Q: The target is an HTH MarR-type domain-containing protein: MLGGVRLITPAAQILLALARADSPLSYGEIVEITGLPPATVDLNVKKLLAEGLVERRGRRYVLTAAGRARVESLIAEVVGG

The starting binder is a nanobody: EVQLVESGGGLVQAGESLRLSCAASGSTSNILAMGWYRQPPGKQREGVAAITIKGTIRYAESVKGRFAISKANAKNTVYLQMNSLRPEDTAVYYCKVLDIPAFYWGQGTQVTVSS

In silico complex, binder last:
């Protein structure tokens, strides 16, 4: 039984967790949902903030419009387009 | 880890229909999207159809109006109803799943459409 697997990046995992959520996520919730090491989450949240893909809402995080567009690109890979 | 099992392929004549199934098992709690790719003989793998956990559906232009993707209520199985089949639809069809932290795809099921 031989299929394929491709791991997605930690930054993409965080974006997808935020997209799946119905509300803004705290740092702790991002760690819990993604299962990523806290240091990895910290580094990648900072990167996503700097890239304008995520923004702070109080002590929580949400996707920006650019972040939502990036998530749509990841989902589109399922179709191959 | 997710395991994908495709079924429903076969040999049919042009104009006939087939329904493909893809069952996902294992650690499936983070599935965000499921879909179908195909690889025609001597060509690269191409996307066919996808459905997201939120119900958004996308199709390749070449199959729009002929193929329909759906998923079971349990959310672990995706179907591809293929109507009005043409010889150019001949390919190995693969299920692909986006389930954090990875994309997964299966071994594939052969669909052959004779004229």

Where do they meet?

A: Numbering each chain sequentially, the binder's CDR3 runs along the target's strand around Val5 to Leu7, while CDR1 and CDR2 face target helices bearing Leu16, Arg20, Val78 and Val79. All structures and effects here come from comparing computed predictions, not from measurements.

Q: What does mutating the binder's tyrosine 104 to aspartate do to the interaction?

A: It is predicted to loosen it. Tyr104 in CDR3 rests against the target's Val5, a nonpolar neighbour that probably suits a charge poorly. The variant cannot be placed reliably and is dropped.

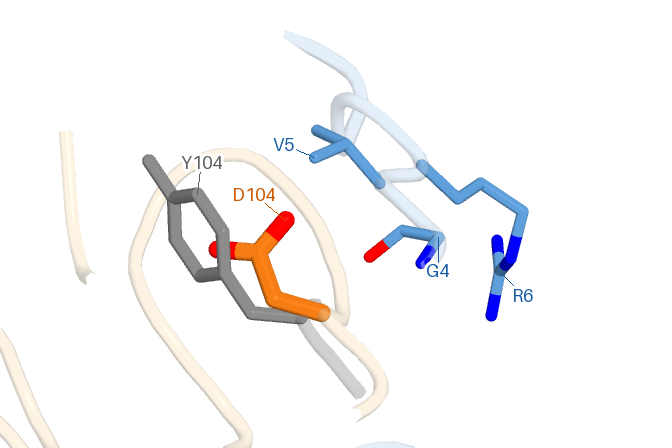
Tyrosine 104 to aspartate, overlaid on the earlier pose, with the old side chain gray, the new one orange and target Gly4, Val5 and Arg6 blue. Throughout, dashed lines are the polar contacts of just the one model drawn; the discussion ignores those that don't recur across predictions.

Q: Is the target held more firmly with leucine 32 to methionine and glycine 35 to methionine?

A: No, far less firmly, by prediction. In CDR1, Leu32 lies against target Leu16 and Arg20, and Gly35 grazes target Val78. Crowding is possible, but no dependable pose shows which mutation is responsible.

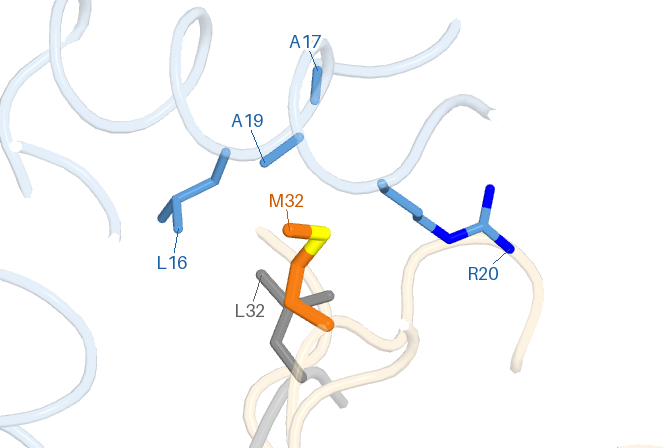
Leucine 32 to methionine, near target Leu16 and Arg20.

Q: Do alanine 102 to aspartate and tyrosine 104 to aspartate leave affinity intact?

A: No, predicted affinity drops sharply, and the pose is uncertain. The original residues touch target Leu7 and Val5. This fares worse than Asp104 alone, suggesting that a second charge beside the nonpolar strand adds harm.

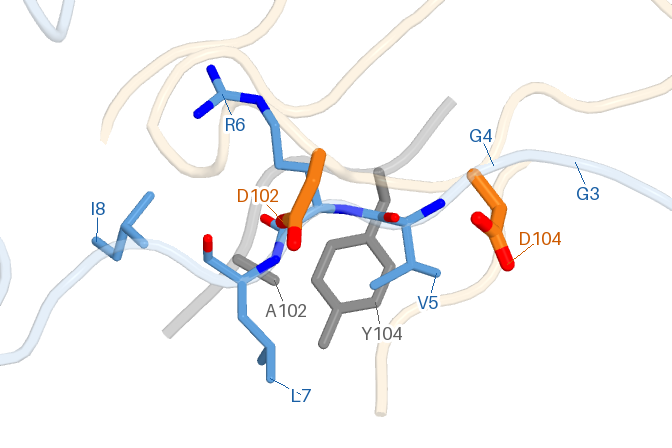
Alanine 102 and tyrosine 104 to aspartate, overlaid on the earlier pose beside target Val5 and Leu7.

Q: Say what isoleucine 100 to valine and phenylalanine 103 to isoleucine do.

A: They tighten the modelled interaction, making this the best design so far. Ile103 keeps the backbone hydrogen bond to target Arg6 and packing with Ile8 and Val78, but loses the ring's contacts with Arg6 and Glu77. Val100 only brushes target Leu16, whereas Ile100 packed against it and Gln13. Binder Leu98 gains target Ile8 while other contacts vanish, so the contacts don't readily explain the improvement.

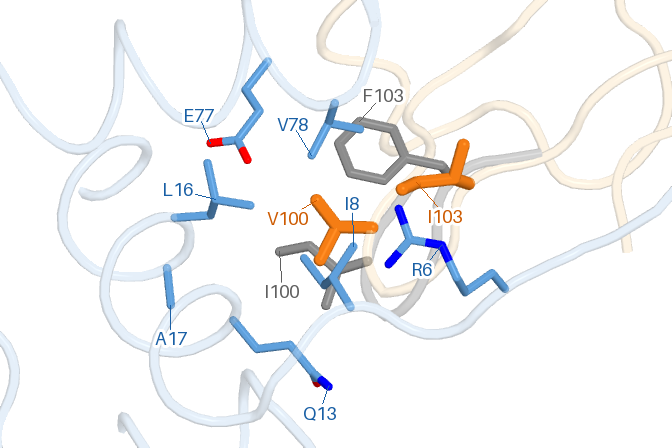
Isoleucine 100 to valine and phenylalanine 103 to isoleucine, with target Ile8, Leu16 and Val78.

Q: Do leucine 98 to isoleucine and isoleucine 103 to tryptophan give a firmer hold?

A: No, a much weaker one is expected, with no trustworthy pose. Both original side chains nestle against target Ile8 and Val78, where altered branching or a bulky ring may not fit.

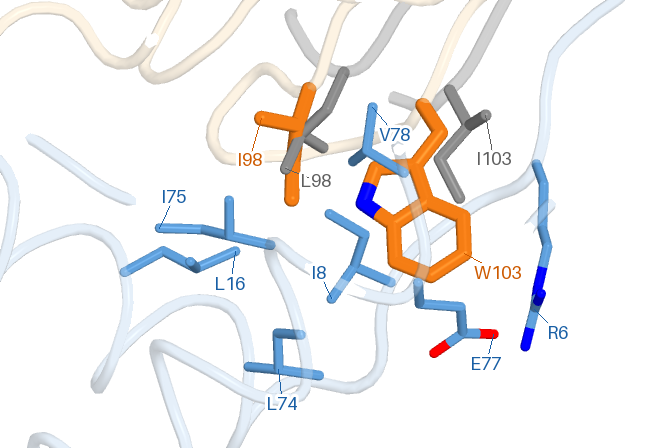
Leucine 98 to isoleucine and isoleucine 103 to tryptophan, near target Ile8 and Val78.

Q: Is affinity unchanged by proline 101 to glutamine?

A: No, predicted affinity actually increases, and the mutation is kept. Gln101 retains proline's backbone bond to target Ile8 and contact with Gln13. It adds a hydrogen bond to the backbone of target Ile33, which proline cannot donate and which plausibly helps. Binder Ser29 and Ile31 also gain backbone bonds to target Arg20.

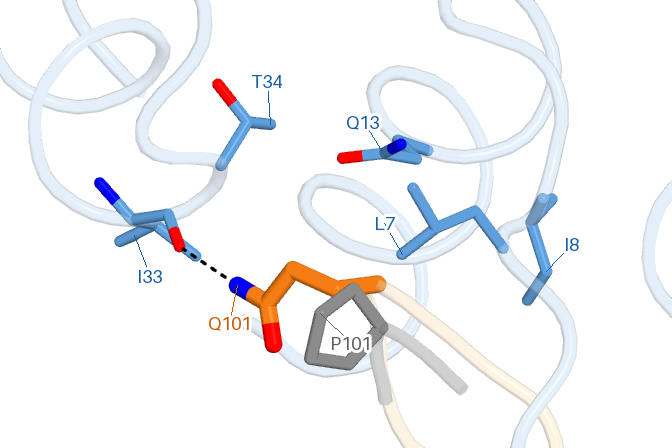
Proline 101 to glutamine, with target Ile8, Gln13 and Ile33.

Q: What does arginine 58 to lysine do?

A: Nothing notable; the predicted interaction holds. Arg58 in CDR2 leans on target Ala76, while lysine finds no lasting partner, so that contact seems dispensable. Arginine stays.

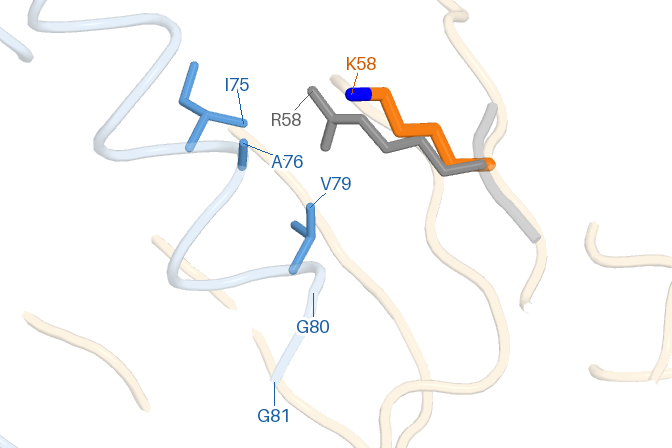
Arginine 58 to lysine, near target Ala76.

Q: Does arginine 58 to lysine with glutamine 101 to histidine bind more firmly?

A: No, about as firmly in the prediction, so neither is kept. Lys58 again loses target Ala76. His101 bonds to the backbones of target Ile8, Ile33 and Thr34, apparently filling glutamine's role.

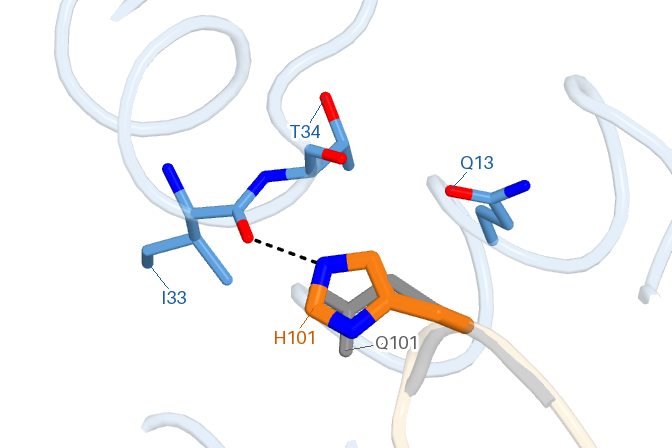
Glutamine 101 to histidine, with target Gln13, Ile33 and Thr34.

Q: Does affinity hold with valine 100 to asparagine and alanine 102 to threonine?

A: No, computed affinity falls steeply. In the best design so far, Val100 sits among target Gln13, Ala17, Ile33 and Thr34, whereas polar asparagine only skims the surface. Position 102 shifts from target Leu7 to Val5, and binder Gln101 loses its bond to target Ile33. Either mutation could be responsible.

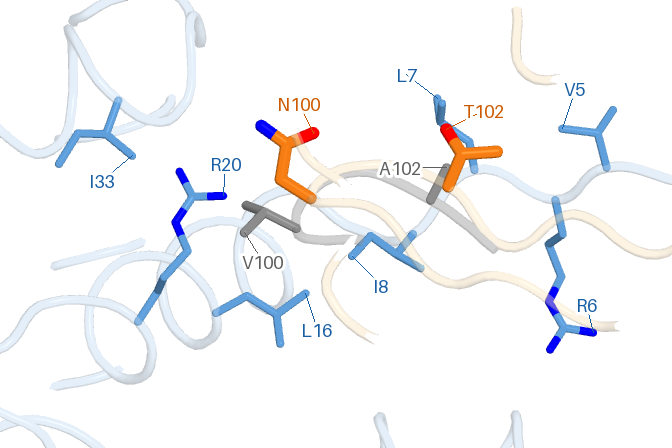
Valine 100 to asparagine and alanine 102 to threonine, near target Val5, Leu7 and Ile33.

Q: How do glutamine 101 to tryptophan and isoleucine 103 to aspartate affect the interaction?

A: They are predicted to loosen it greatly, leaving the pose unresolved. Losing glutamine's bond to target Ile33 could matter, as could putting a charge against target Ile8 and Val78.

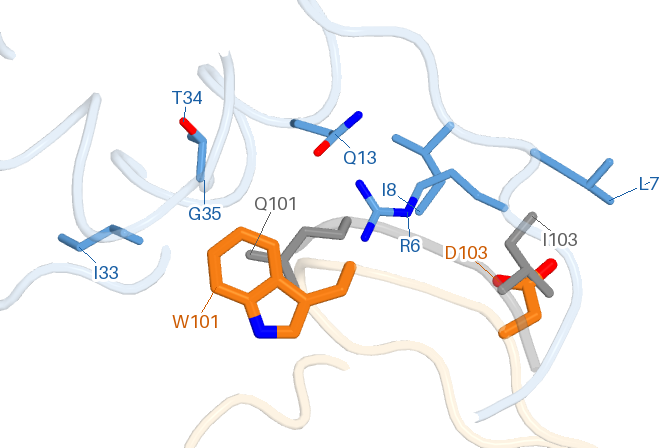
Glutamine 101 to tryptophan and isoleucine 103 to aspartate, near target Ile8 and Ile33.

Q: Is binding firmer with tyrosine 104 to phenylalanine?

A: No, it is modelled as about equally firm. Either ring covers target Val5, so the hydroxyl looks unnecessary. Tyrosine stays.

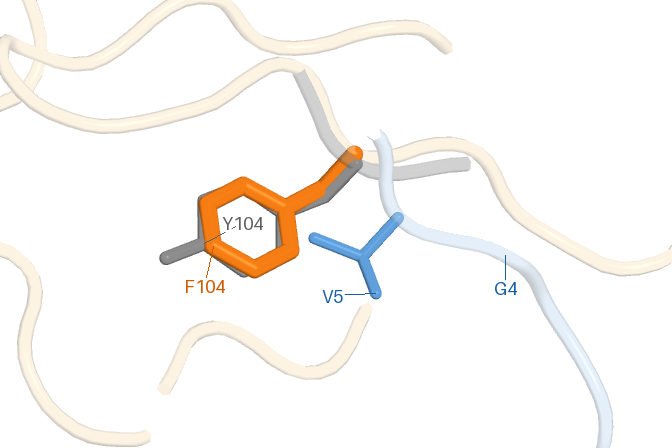
Tyrosine 104 to phenylalanine, beside target Gly4 and Val5.

Q: Does isoleucine 103 to leucine leave affinity intact?

A: Yes, predicted affinity is intact. Leucine, similarly sized and nonpolar, keeps the backbone bond to target Arg6 and contact with Val78, though not with Ile8. The best design so far is unchanged.

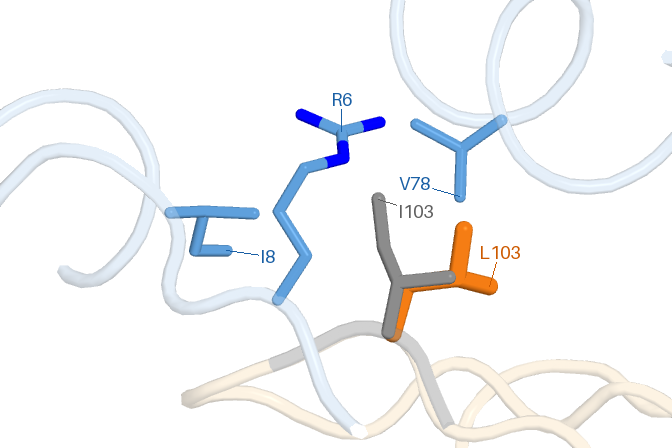
Isoleucine 103 to leucine, with target Arg6, Ile8 and Val78.

Q: Say what aspartate 99 to phenylalanine does.

A: It loosens the computed interaction. Either residue at this CDR3 position makes only glancing contact with target Ile8 and Leu16, so the contacts leave the loss unexplained.

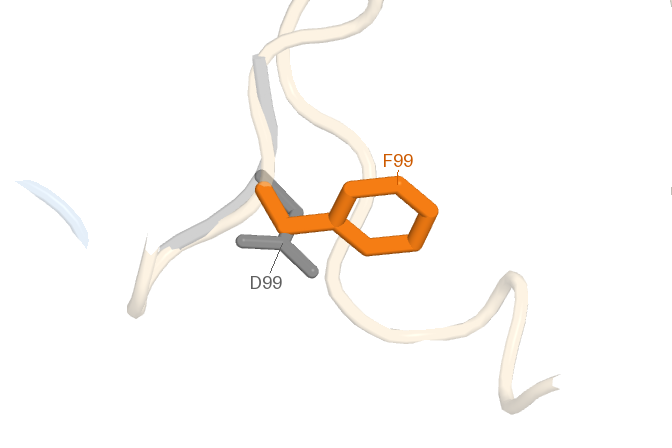
Aspartate 99 to phenylalanine, with no target residue close enough to draw.

Q: Do alanine 50 to lysine and valine 100 to proline hold the target more firmly?

A: No, far less firmly, by prediction. Lys50 in CDR2 keeps alanine's contact with target Val79, but Pro100 loses valine's close packing around target Gln13 and Ala17. Proline may distort the loop, or lysine's charge may suit its nonpolar neighbour poorly.

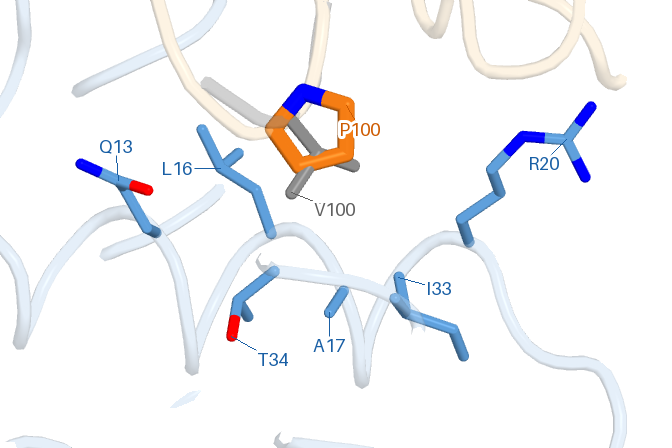
Valine 100 to proline, near target Gln13, Ala17 and Ile33.

Q: Is affinity preserved with asparagine 30 to serine?

A: Yes, expected affinity is similar, and asparagine stays. Both residues sit at the interface's edge in CDR1, scarcely reaching target Arg20, which may explain the tolerance.

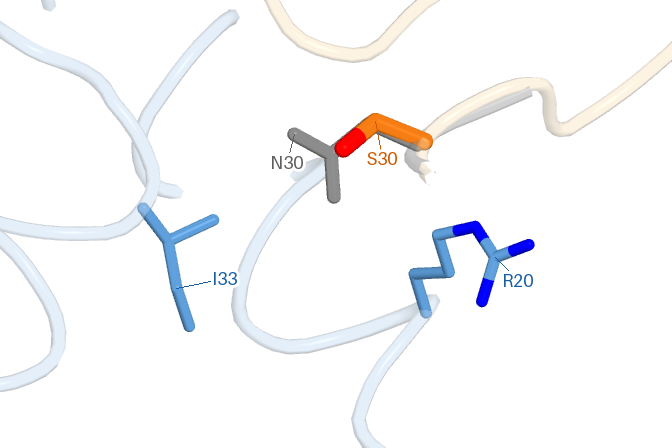
Asparagine 30 to serine, near target Arg20 and Ile33.

Q: What do isoleucine 53 to valine and valine 100 to aspartate do?

A: They loosen the predicted interaction. Position 53 in CDR2 loses its faint touch on target Arg20, Asp100 makes only marginal contacts where valine packed, and binder Gln101 loses its bond to target Ile33. Lost packing at 100 is a plausible cause, though no variant isolates it.

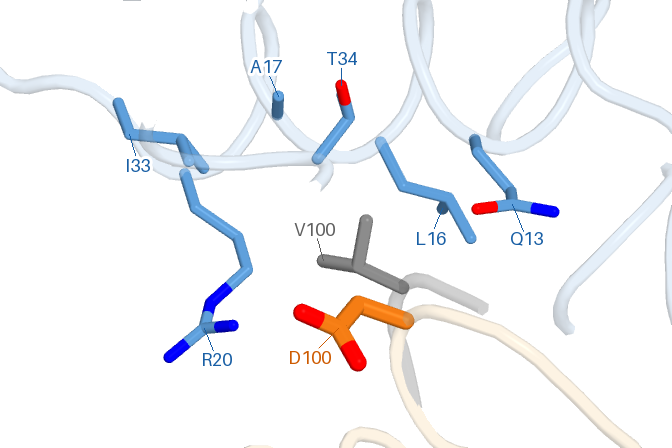
Valine 100 to aspartate, near target Gln13, Arg20 and Ile33.

Q: Is the hold firmer with lysine 96 to valine and tyrosine 104 to phenylalanine?

A: No, it is predicted to be about as firm, and neither is adopted. Val96 loses lysine's hydrogen bond to target Val78 but still touches it, and Phe104 still covers target Val5. New contacts from binder Tyr37 to target Glu77 and Val78 may compensate.

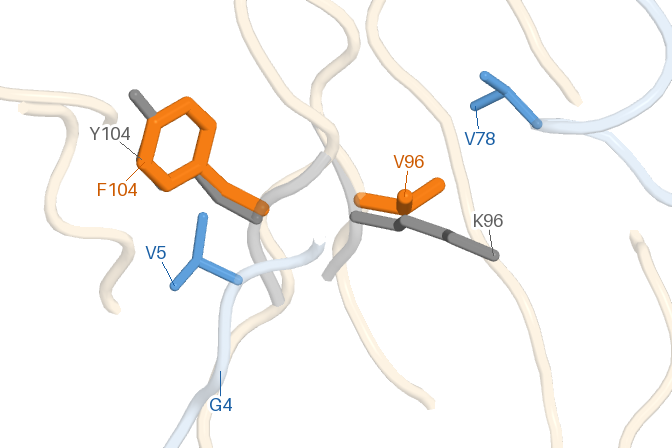
Lysine 96 to valine and tyrosine 104 to phenylalanine, with target Val5 and Val78.

Q: Do leucine 32 to valine and threonine 52 to isoleucine leave affinity as it is?

A: No, predicted affinity rises, and both are kept. Val32 retains target Leu16 and trades Arg20 for Ile75. Ile52 in CDR2 also settles against target Ile75, which threonine hardly reached. Together they seem to cover this hydrophobic patch better.

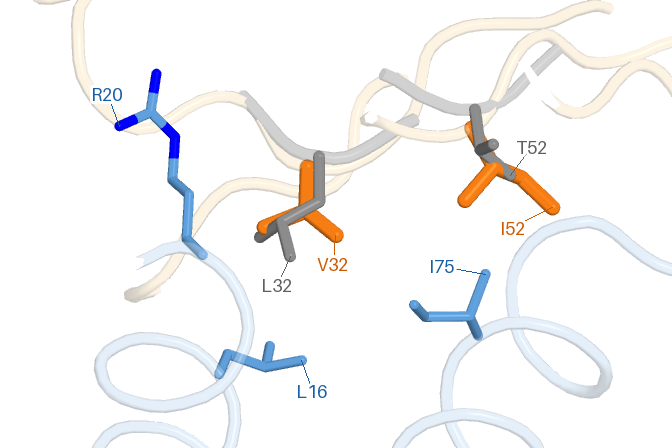
Leucine 32 to valine and threonine 52 to isoleucine, with target Leu16, Arg20 and Ile75.

Q: What happens with alanine 33 to aspartate and isoleucine 53 to glutamine?

A: The modelled interaction loosens greatly. Gln53 lies closer against target Arg20 than isoleucine did, but Asp33 brings charge to where alanine brushed target Ile75 and Val79. Binder Ala50, Leu98 and Val100 each lose packing. The charge may be to blame, though the mutations aren't separated.

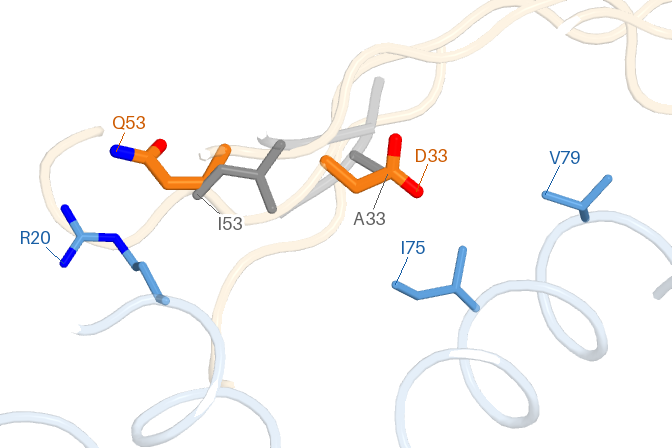
Alanine 33 to aspartate and isoleucine 53 to glutamine, near target Arg20, Ile75 and Val79.

Q: Which design is best overall?

A: The one carrying Val32, Ile52, Val100, Gln101 and Ile103, which has a confidently modelled interface and is predicted to bind far better than the start: EVQLVESGGGLVQAGESLRLSCAASGSTSNIVAMGWYRQPPGKQREGVAAIIIKGTIRYAESVKGRFAISKANAKNTVYLQMNSLRPEDTAVYYCKVLDVQAIYWGQGTQVTVSS

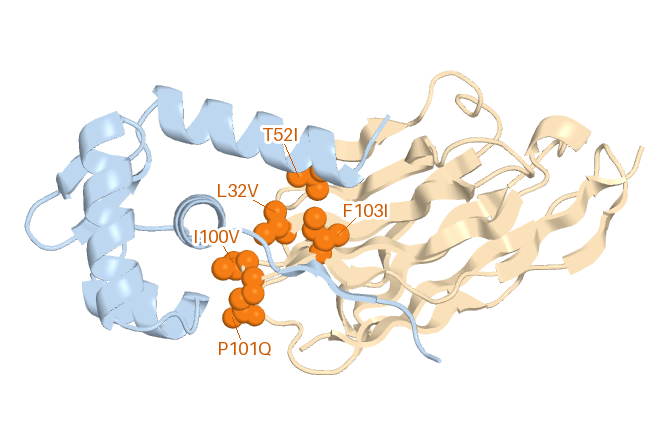
The final complex, with the target pale blue, the binder pale orange and side chains that differ from the start as orange spheres.

Q: What does this target want from a binder?

A: The predictions favor backbone pairing from binder positions 101, 103 and 105 to target Ile8, Arg6 and Gly4. Around it, they favor an aromatic ring at binder 104, isoleucine or leucine at 103, alanine at 102, a hydrogen-bond donor such as glutamine or histidine at 101, and compact, nonpolar valine at 100. Aliphatic side chains at binder 32, 52 and 98 cover the target's Leu16, Ile75 and Val78.

Binder positions 30, 58 and 96 tolerate the substitutions tried. The predictions disfavor aspartate at 104 and phenylalanine at 99. Less certainly, because the evidence comes from paired mutations, they also argue against aspartate at 33, 100, 102 or 103, asparagine or proline at 100, and tryptophan at 103.